The target is a STAS domain-containing protein from Paenibacillus, and the sequence used here may represent only one domain of it. Its site is largely helical, combining a hydrophobic surface with a cluster of arginines and lysines.

Target sequence: MEHPFSMDIRYTEDAVLLDLQGELNKPAEAVLLGHHPWEEGLQGGRLCLVLNLQDINYINSAGMALLIRLARAGKKGKYHTFAYGVSEHYQKLFRMVGLTEYMMIYPEEQAVKERIAALREASSKDELS

The binder is a 63-residue minibinder, which starts from this sequence: MEEEEEQRRVAEMLLGFLEELLEELEEFEREDEEEDDEEEKEELAIFIRIVKNLIRAIRKYLQ

Co-folded model of the target and the binder:
Amino acid sequence: MEHPFSMDIRYTEDAVLLDLQGELNKPAEAVLLGHHPWEEGLQGGRLCLVLNLQDINYINSAGMALLIRLARAGKKGKYHTFAYGVSEHYQKLFRMVGLTEYMMIYPEEQAVKERIAALREASSKDELS
Amino acid sequence: MEEEEEQRRVAEMLLGFLEELLEELEEFEREDEEEDDEEEKEELAIFIRIVKNLIRAIRKYLQ
Repeated sequence: MEHPFSMDIRYTEDAVLLDLQGELNKPAEAVLLGHHPWEEGLQGGRLCLVLNLQDINYINSAGMALLIRLARAGKKGKYHTFAYGVSEHYQKLFRMVGLTEYMMIYPEEQAVKERIAALREASSKDELS
Repeated sequence: MEEEEEQRRVAEMLLGFLEELLEELEEFEREDEEEDDEEEKEELAIFIRIVKNLIRAIRKYLQ
């Protein structure tokens, strides 16, 4: 069954959230990577990118390469990258190829929000001087 | 049916996936040759090395 890739974008104060749907594959590249120069930083200077994979049905090799490219862009852009809604099958695959070193996996959006809040709190303490 | 046959089939599917992934990453590496950021190039090389090592291990299992 064909499930074309689509993406919705949400913004909070600290984060850009991408709600992804369909199949993460080669055609998804133009939609995802063409939307924004991710390696240059996030919209509005935000420090967190969040990928919602709940509605992604399938990730092929091109889709995995795309996630690797996006996570690497986050390192260059100096922001944190998170994902949630990832099946156990894909979580294992992500760990195997080393993606989890650049993309932190959480069970749900609320867990990511709590992590982002903790990062903000730590950053404030580092500014004590 | 049989555990060994199932394990071999899973390994063959994973090998195919990883070989295609390697092709994608190496294509990206060639496109990325115009980047002057050595740290970025080194990070991509780490992913490629991981995938190559996985492919080698799986091929050895399937021998």

Initially, binder helix 1 runs along the target from N60 to R72, while helix 2 meets target I68, R72, K75, K76 and the stretch from M96 to Y102. All structures and binding effects described here are computed rather than measured. Each round makes substitutions in the parent, the best design so far, and is judged against it.

## Round 1: K41L and F47Y

With K41L and F47Y in place, predicted binding is far weaker than for the parent. Binder K41 only grazes target R72, and leucine there makes no lasting contact. Binder F47 rests against target I68, G98, L99 and Y102. Tyrosine hydrogen-bonds to the target V97 backbone but leaves L99 and Y102, and target R72 loses contacts elsewhere. The hydroxyl may reposition the ring unfavorably, although neither substitution is tested alone.

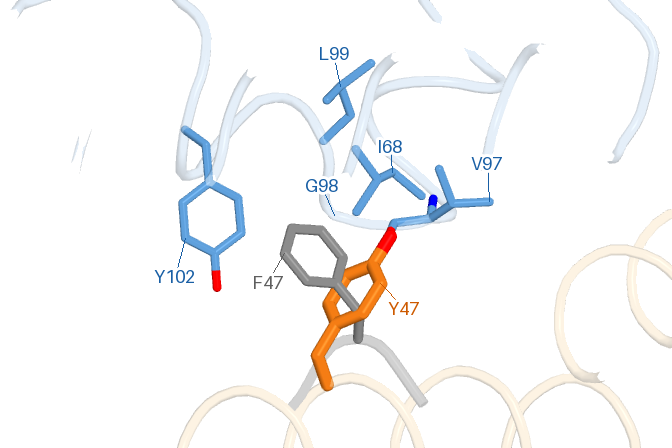
F47Y beside target I68, V97, G98, L99 and Y102, with the old side chain gray, the new one orange and target residues blue. Only one of the repeated predictions is pictured each time, with dashes for its possible hydrogen bonds; a bond that most other predictions lack is treated as absent in the text.

## Round 2: D32E and L44I

Given D32E and L44I, the binder is expected to bind about as well as before. Binder position 32 gives up its salt bridge to target R72, and isoleucine at 44 only brushes the arginine that leucine lay against. These contacts appear dispensable here, and the starting design remains the parent.

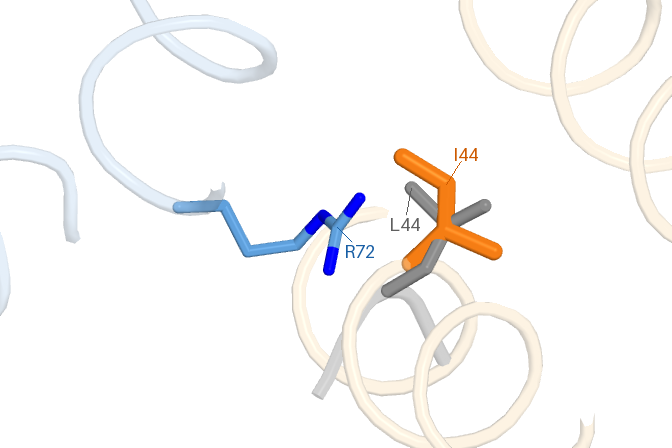
L44I beside target R72.

## Round 3: L18F and F28I

After L18F and F28I, the computed affinity is higher. Binder L18 scarcely reaches target V97, whereas phenylalanine lies against L93, M96 and V97. The smaller isoleucine at 28 keeps target R69 but releases R72, and binder E31 gains a salt bridge to R69. Fuller coverage of the hydrophobic patch plausibly outweighs some packing lost by binder L14, F17 and L25, though credit belongs to the pair. Both substitutions are carried forward.

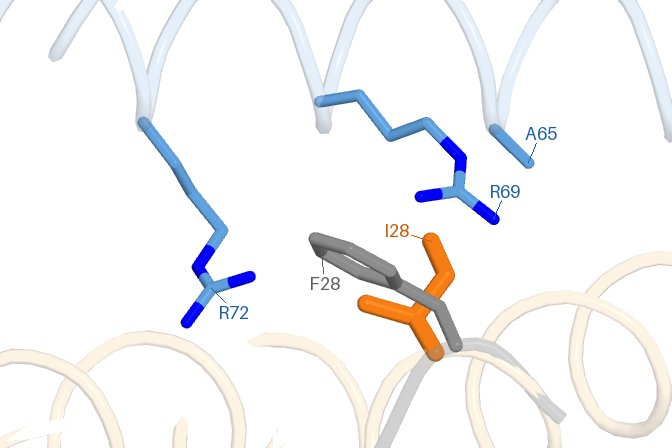
F28I beside target A65, R69 and R72.

## Round 4: E43F and F47L

For the E43F and F47L variant, modelled affinity declines. Binder position 43 trades a salt bridge with target K75 for packing against R72 and Y102. Leucine at 47 keeps target I68 and touches G98, but loses Y102. The missing charge pair, the smaller side chain at 47, or both could be responsible.

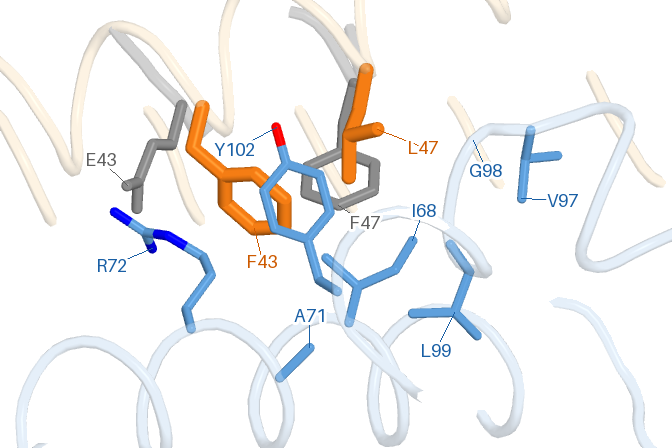
F47L and E43F among target I68, R72, G98 and Y102.

## Round 5: L44K and F47Q

L44K and F47Q are expected to leave the strength of the complex about unchanged. Lysine at 44 lies against target R72 as leucine did, despite their like charges, although binder D32 loses its bridge to that arginine. Glutamine at 47 retains target I68, loses Y102 and hydrogen-bonds to the V97 backbone, which may compensate for the missing ring. The parent is retained.

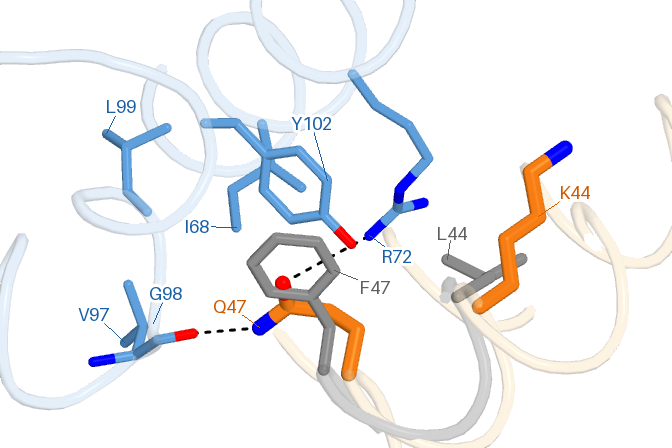
F47Q and L44K among target I68, R72, V97 and Y102.

## Round 6: L44W and L54V

With L44W and L54V, predicted binding is much weaker than for the parent. Tryptophan at 44 keeps target R72 and adds I68, while valine at 54 still touches target M96. However, binder E31 and D32 lose their salt bridges to target R69 and R72. The bulky indole may disturb these arginines, or the shorter valine may fit less snugly.

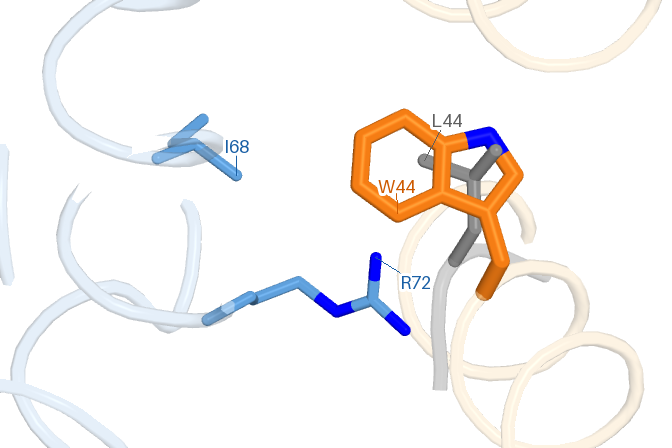
L44W beside target I68 and R72.

## Round 7: L21F and E24H

If the binder receives L21F and E24H, it is predicted to bind far worse. Phenylalanine at 21 extends leucine's contacts with target M64 and A65 to I68 and V97, while binder I50 loses V97. Histidine at 24 stays against target A62 and A65 but forfeits the salt bridge to K26. Crowding and the lost charge pair are both plausible causes, so additional contacts need not mean a better fit.

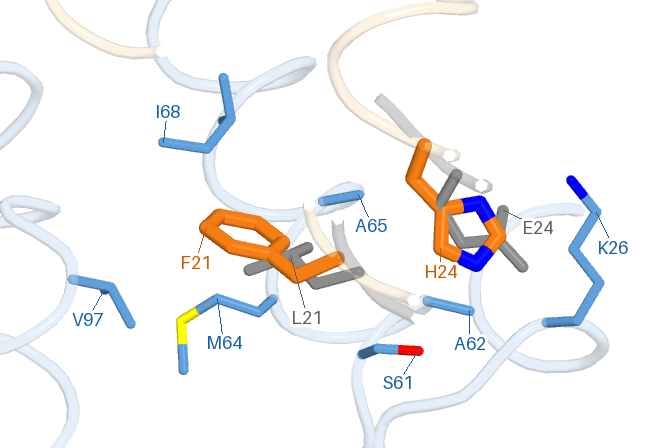
L21F and E24H among target K26, A62, M64, A65, I68 and V97.

## Round 8: L44E and F47L

After L44E and F47L, the computed affinity is lower. Glutamate at 44 adds a salt bridge to target R72, but binder D32 loses its own, so the arginine merely changes partners. Leucine at 47 touches target R72 and Y102 and leaves I68. Both variants containing F47L thus decline, which casts suspicion on leucine without isolating its effect.

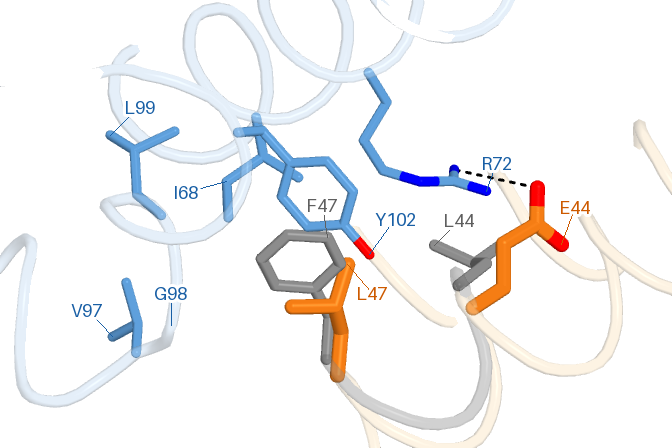
F47L and L44E among target I68, R72 and Y102.

## Round 9: E20G and D32E

For the E20G and D32E variant, predicted affinity improves. The substituted residues' contacts do not explain why: position 20 still only skims target S61, and position 32 still pairs with target R72. Elsewhere, binder L21 gains a backbone hydrogen bond to target S61, and binder E43 gains a salt bridge to target R72 and packing against Y102. The helices may settle slightly differently. Both substitutions enter the parent.

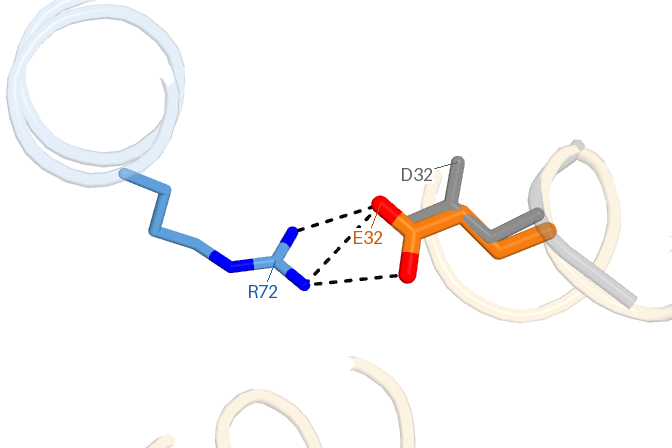
D32E beside target R72.

## Round 10: G16A and F18M

G16A and F18M are expected to make little difference to binding. Binder position 16 remains at the fringe of target S61. Methionine at 18 retains target V97 but loses the ring's contacts with L93 and M96, suggesting that this broader coverage is not essential in the present background. Neither substitution is kept.

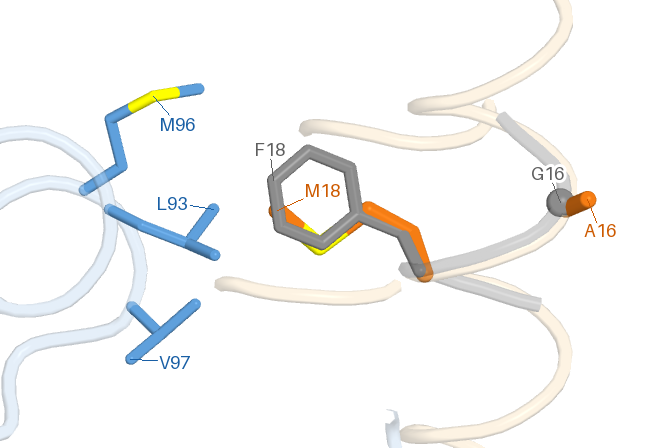
F18M and G16A with target L93, M96 and V97.

## Round 11: E27Y and E32Y

With E27Y and E32Y in place, modelled binding is weaker than for the parent. Binder position 27 has no persistent target contact in either form. Tyrosine at 32 replaces the salt bridge to target R72 with a hydrogen bond, and binder L44 loses contact with that arginine. Removing two acidic groups may reduce attraction to this basic site.

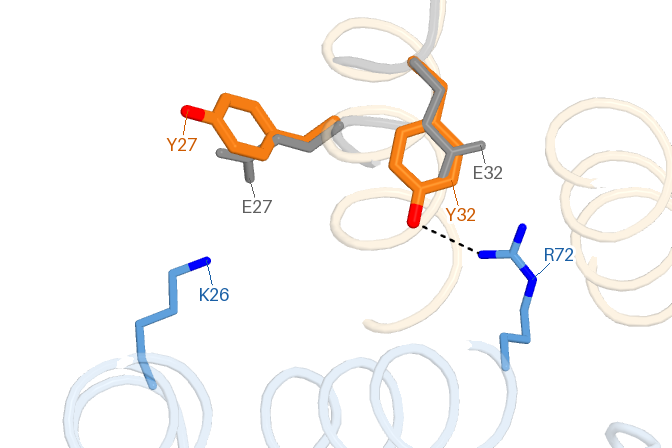
E32Y and E27Y with target K26 and R72.

## Round 12: I28E and E32Y

Given I28E and E32Y, the binder is predicted to bind much like the parent, which is retained. Tyrosine again offers target R72 a hydrogen bond in place of a salt bridge. This time, glutamate at 28 preserves packing against target R69 and forms salt bridges with both R69 and R72. Comparison with round 11 suggests that a nearby carboxylate can stand in for the one removed.

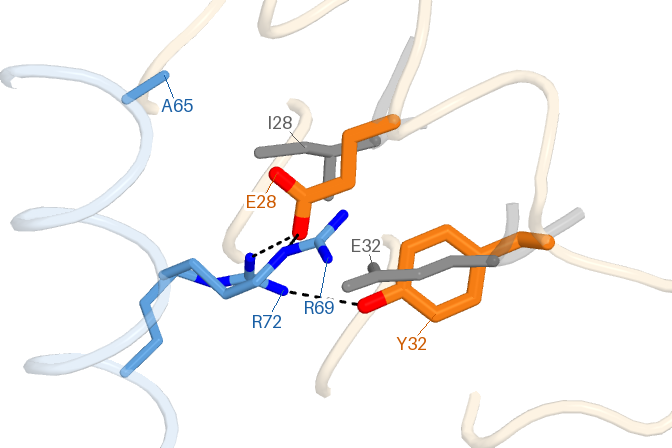
I28E and E32Y beside target A65, R69 and R72.

## Round 13: E40Y and E43M

After E40Y and E43M, the computed affinity is about the same, and the parent stands. Binder position 40 loses its salt bridge to target K76, and position 43 loses those to target R72 and K75, but the new side chains lie against the same residues. Binder E35 and D37 now pair with K76. Packing and replacement charge pairs may together offset the losses.

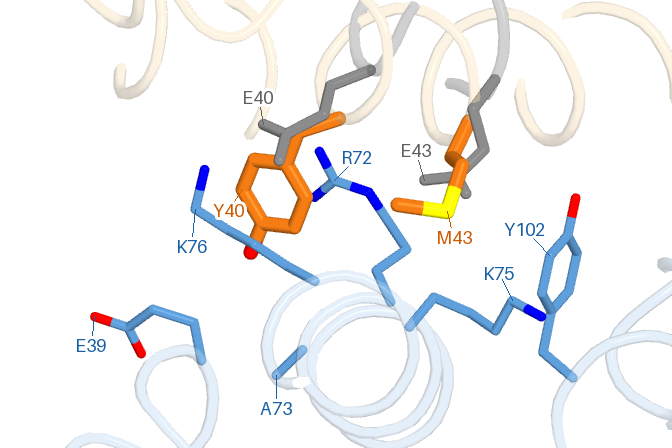
E43M and E40Y among target R72, K75, K76 and Y102.

## Round 14: E24Y and E40R

For the E24Y and E40R variant, predicted affinity holds steady, and neither is adopted. Tyrosine at 24 packs against target K26 instead of forming a salt bridge. Arginine at 40 sits near the like charges of target R72 and K76, but finds a possibly compensating partner in target E39. The K26 bridge therefore seems replaceable, making its loss alone a less convincing explanation for round 7.

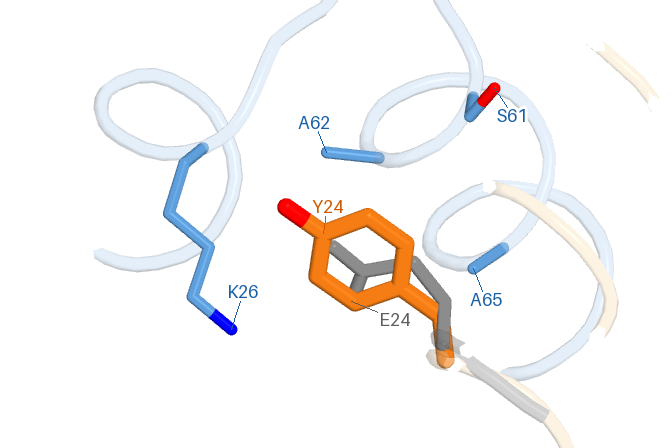
E24Y beside target K26, S61, A62 and A65.

## Round 15: L21R and L25E

L21R and L25E are expected to weaken the complex greatly. In the parent, binder L21 covers target M64, A65 and V97, and binder L25 meets target I68. The variant cannot be placed reliably on the target, so its contacts are unknown. A likely reason is the cost of stripping water from charged groups to bury them against a nonpolar surface.

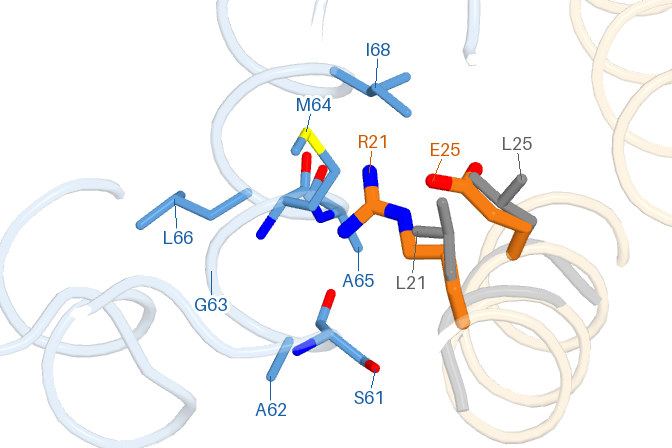
L21R and L25E, overlaid on the parent's pose, near target M64, A65 and I68.

## Round 16: L14Y and E43Q

With L14Y and E43Q, predicted binding roughly matches the parent's. Tyrosine at 14 reaches target H89 and L93, where leucine hardly met L93. Glutamine at 43 keeps the packing against target R72 and Y102, but exchanges the salt bridges to R72 and K75 for a hydrogen bond to R72. The effects may cancel or both be small, and the parent is unchanged.

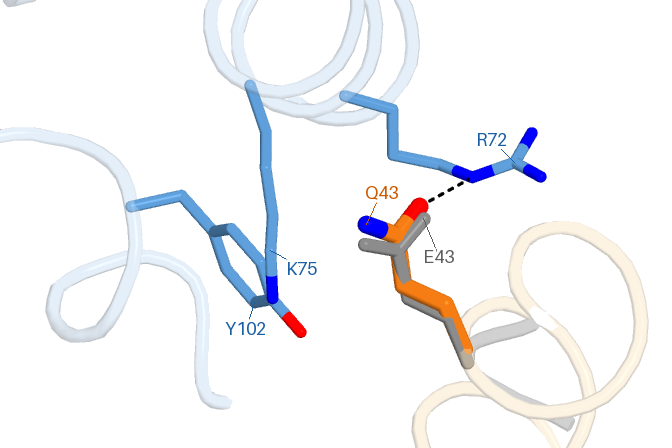
E43Q beside target R72, K75 and Y102.

## Round 17: F17M and E40G

If the binder receives F17M and E40G, it is expected to bind about as well as the parent. Methionine at 17 preserves contacts with target N60, S61 and M64, losing only L93. Glycine at 40 gives up target K76 but retains the backbone hydrogen bond to R72. Neither original side chain appears indispensable, and neither substitution is carried forward.

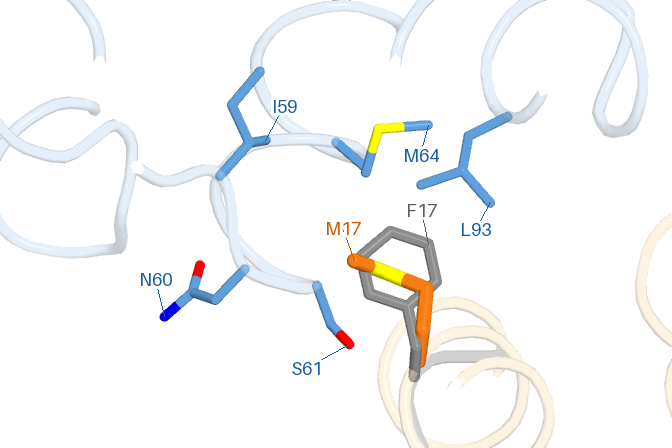
F17M beside target N60, S61, M64 and L93.

## The best design and what the target favors

The best design is that of round 9. It carries L18F, E20G, F28I and D32E, and is predicted to bind far better than the starting design, with a confidently modelled interface.

Final sequence: MEEEEEQRRVAEMLLGFFEGLLEELEEIEREEEEEDDEEEKEELAIFIRIVKNLIRAIRKYLQ

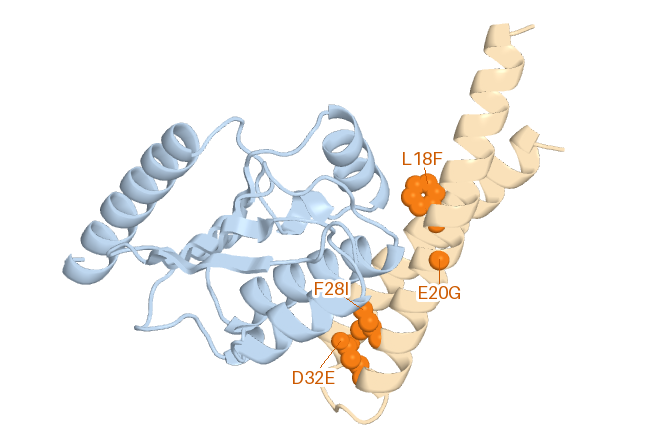
The final complex, with the target pale blue, the binder pale orange and side chains that differ from the start as orange spheres.

Because substitutions come in pairs, preferences at single positions remain inferences. The predictions favor a hydrophobic center, with binder L21 and L25 against target M64, A65 and I68. Beside it, binder positions 17 and 18 accept phenylalanine or methionine, facing target M64 and V97 respectively, while binder I50 and L54 cover target V97 and M96. At binder position 47, phenylalanine suits the surface around target I68 and Y102, and glutamine is tolerated alongside L44K.

Around this center, the predictions favor acidic partners for target R69 and R72, supplied by binder E31 and E32 or, alternatively, by glutamate at 28 when the charge at 32 is absent. Binder positions 24, 40 and 43 are more permissive, since each can lose its salt bridges in a variant with little predicted change in binding. The changes to avoid are those found in the weaker variants: charges at 21 and 25, phenylalanine at 21 with histidine at 24, tryptophan at 44 with valine at 54, leucine or tyrosine at 47, and removal of the acids at 27 and 32 together.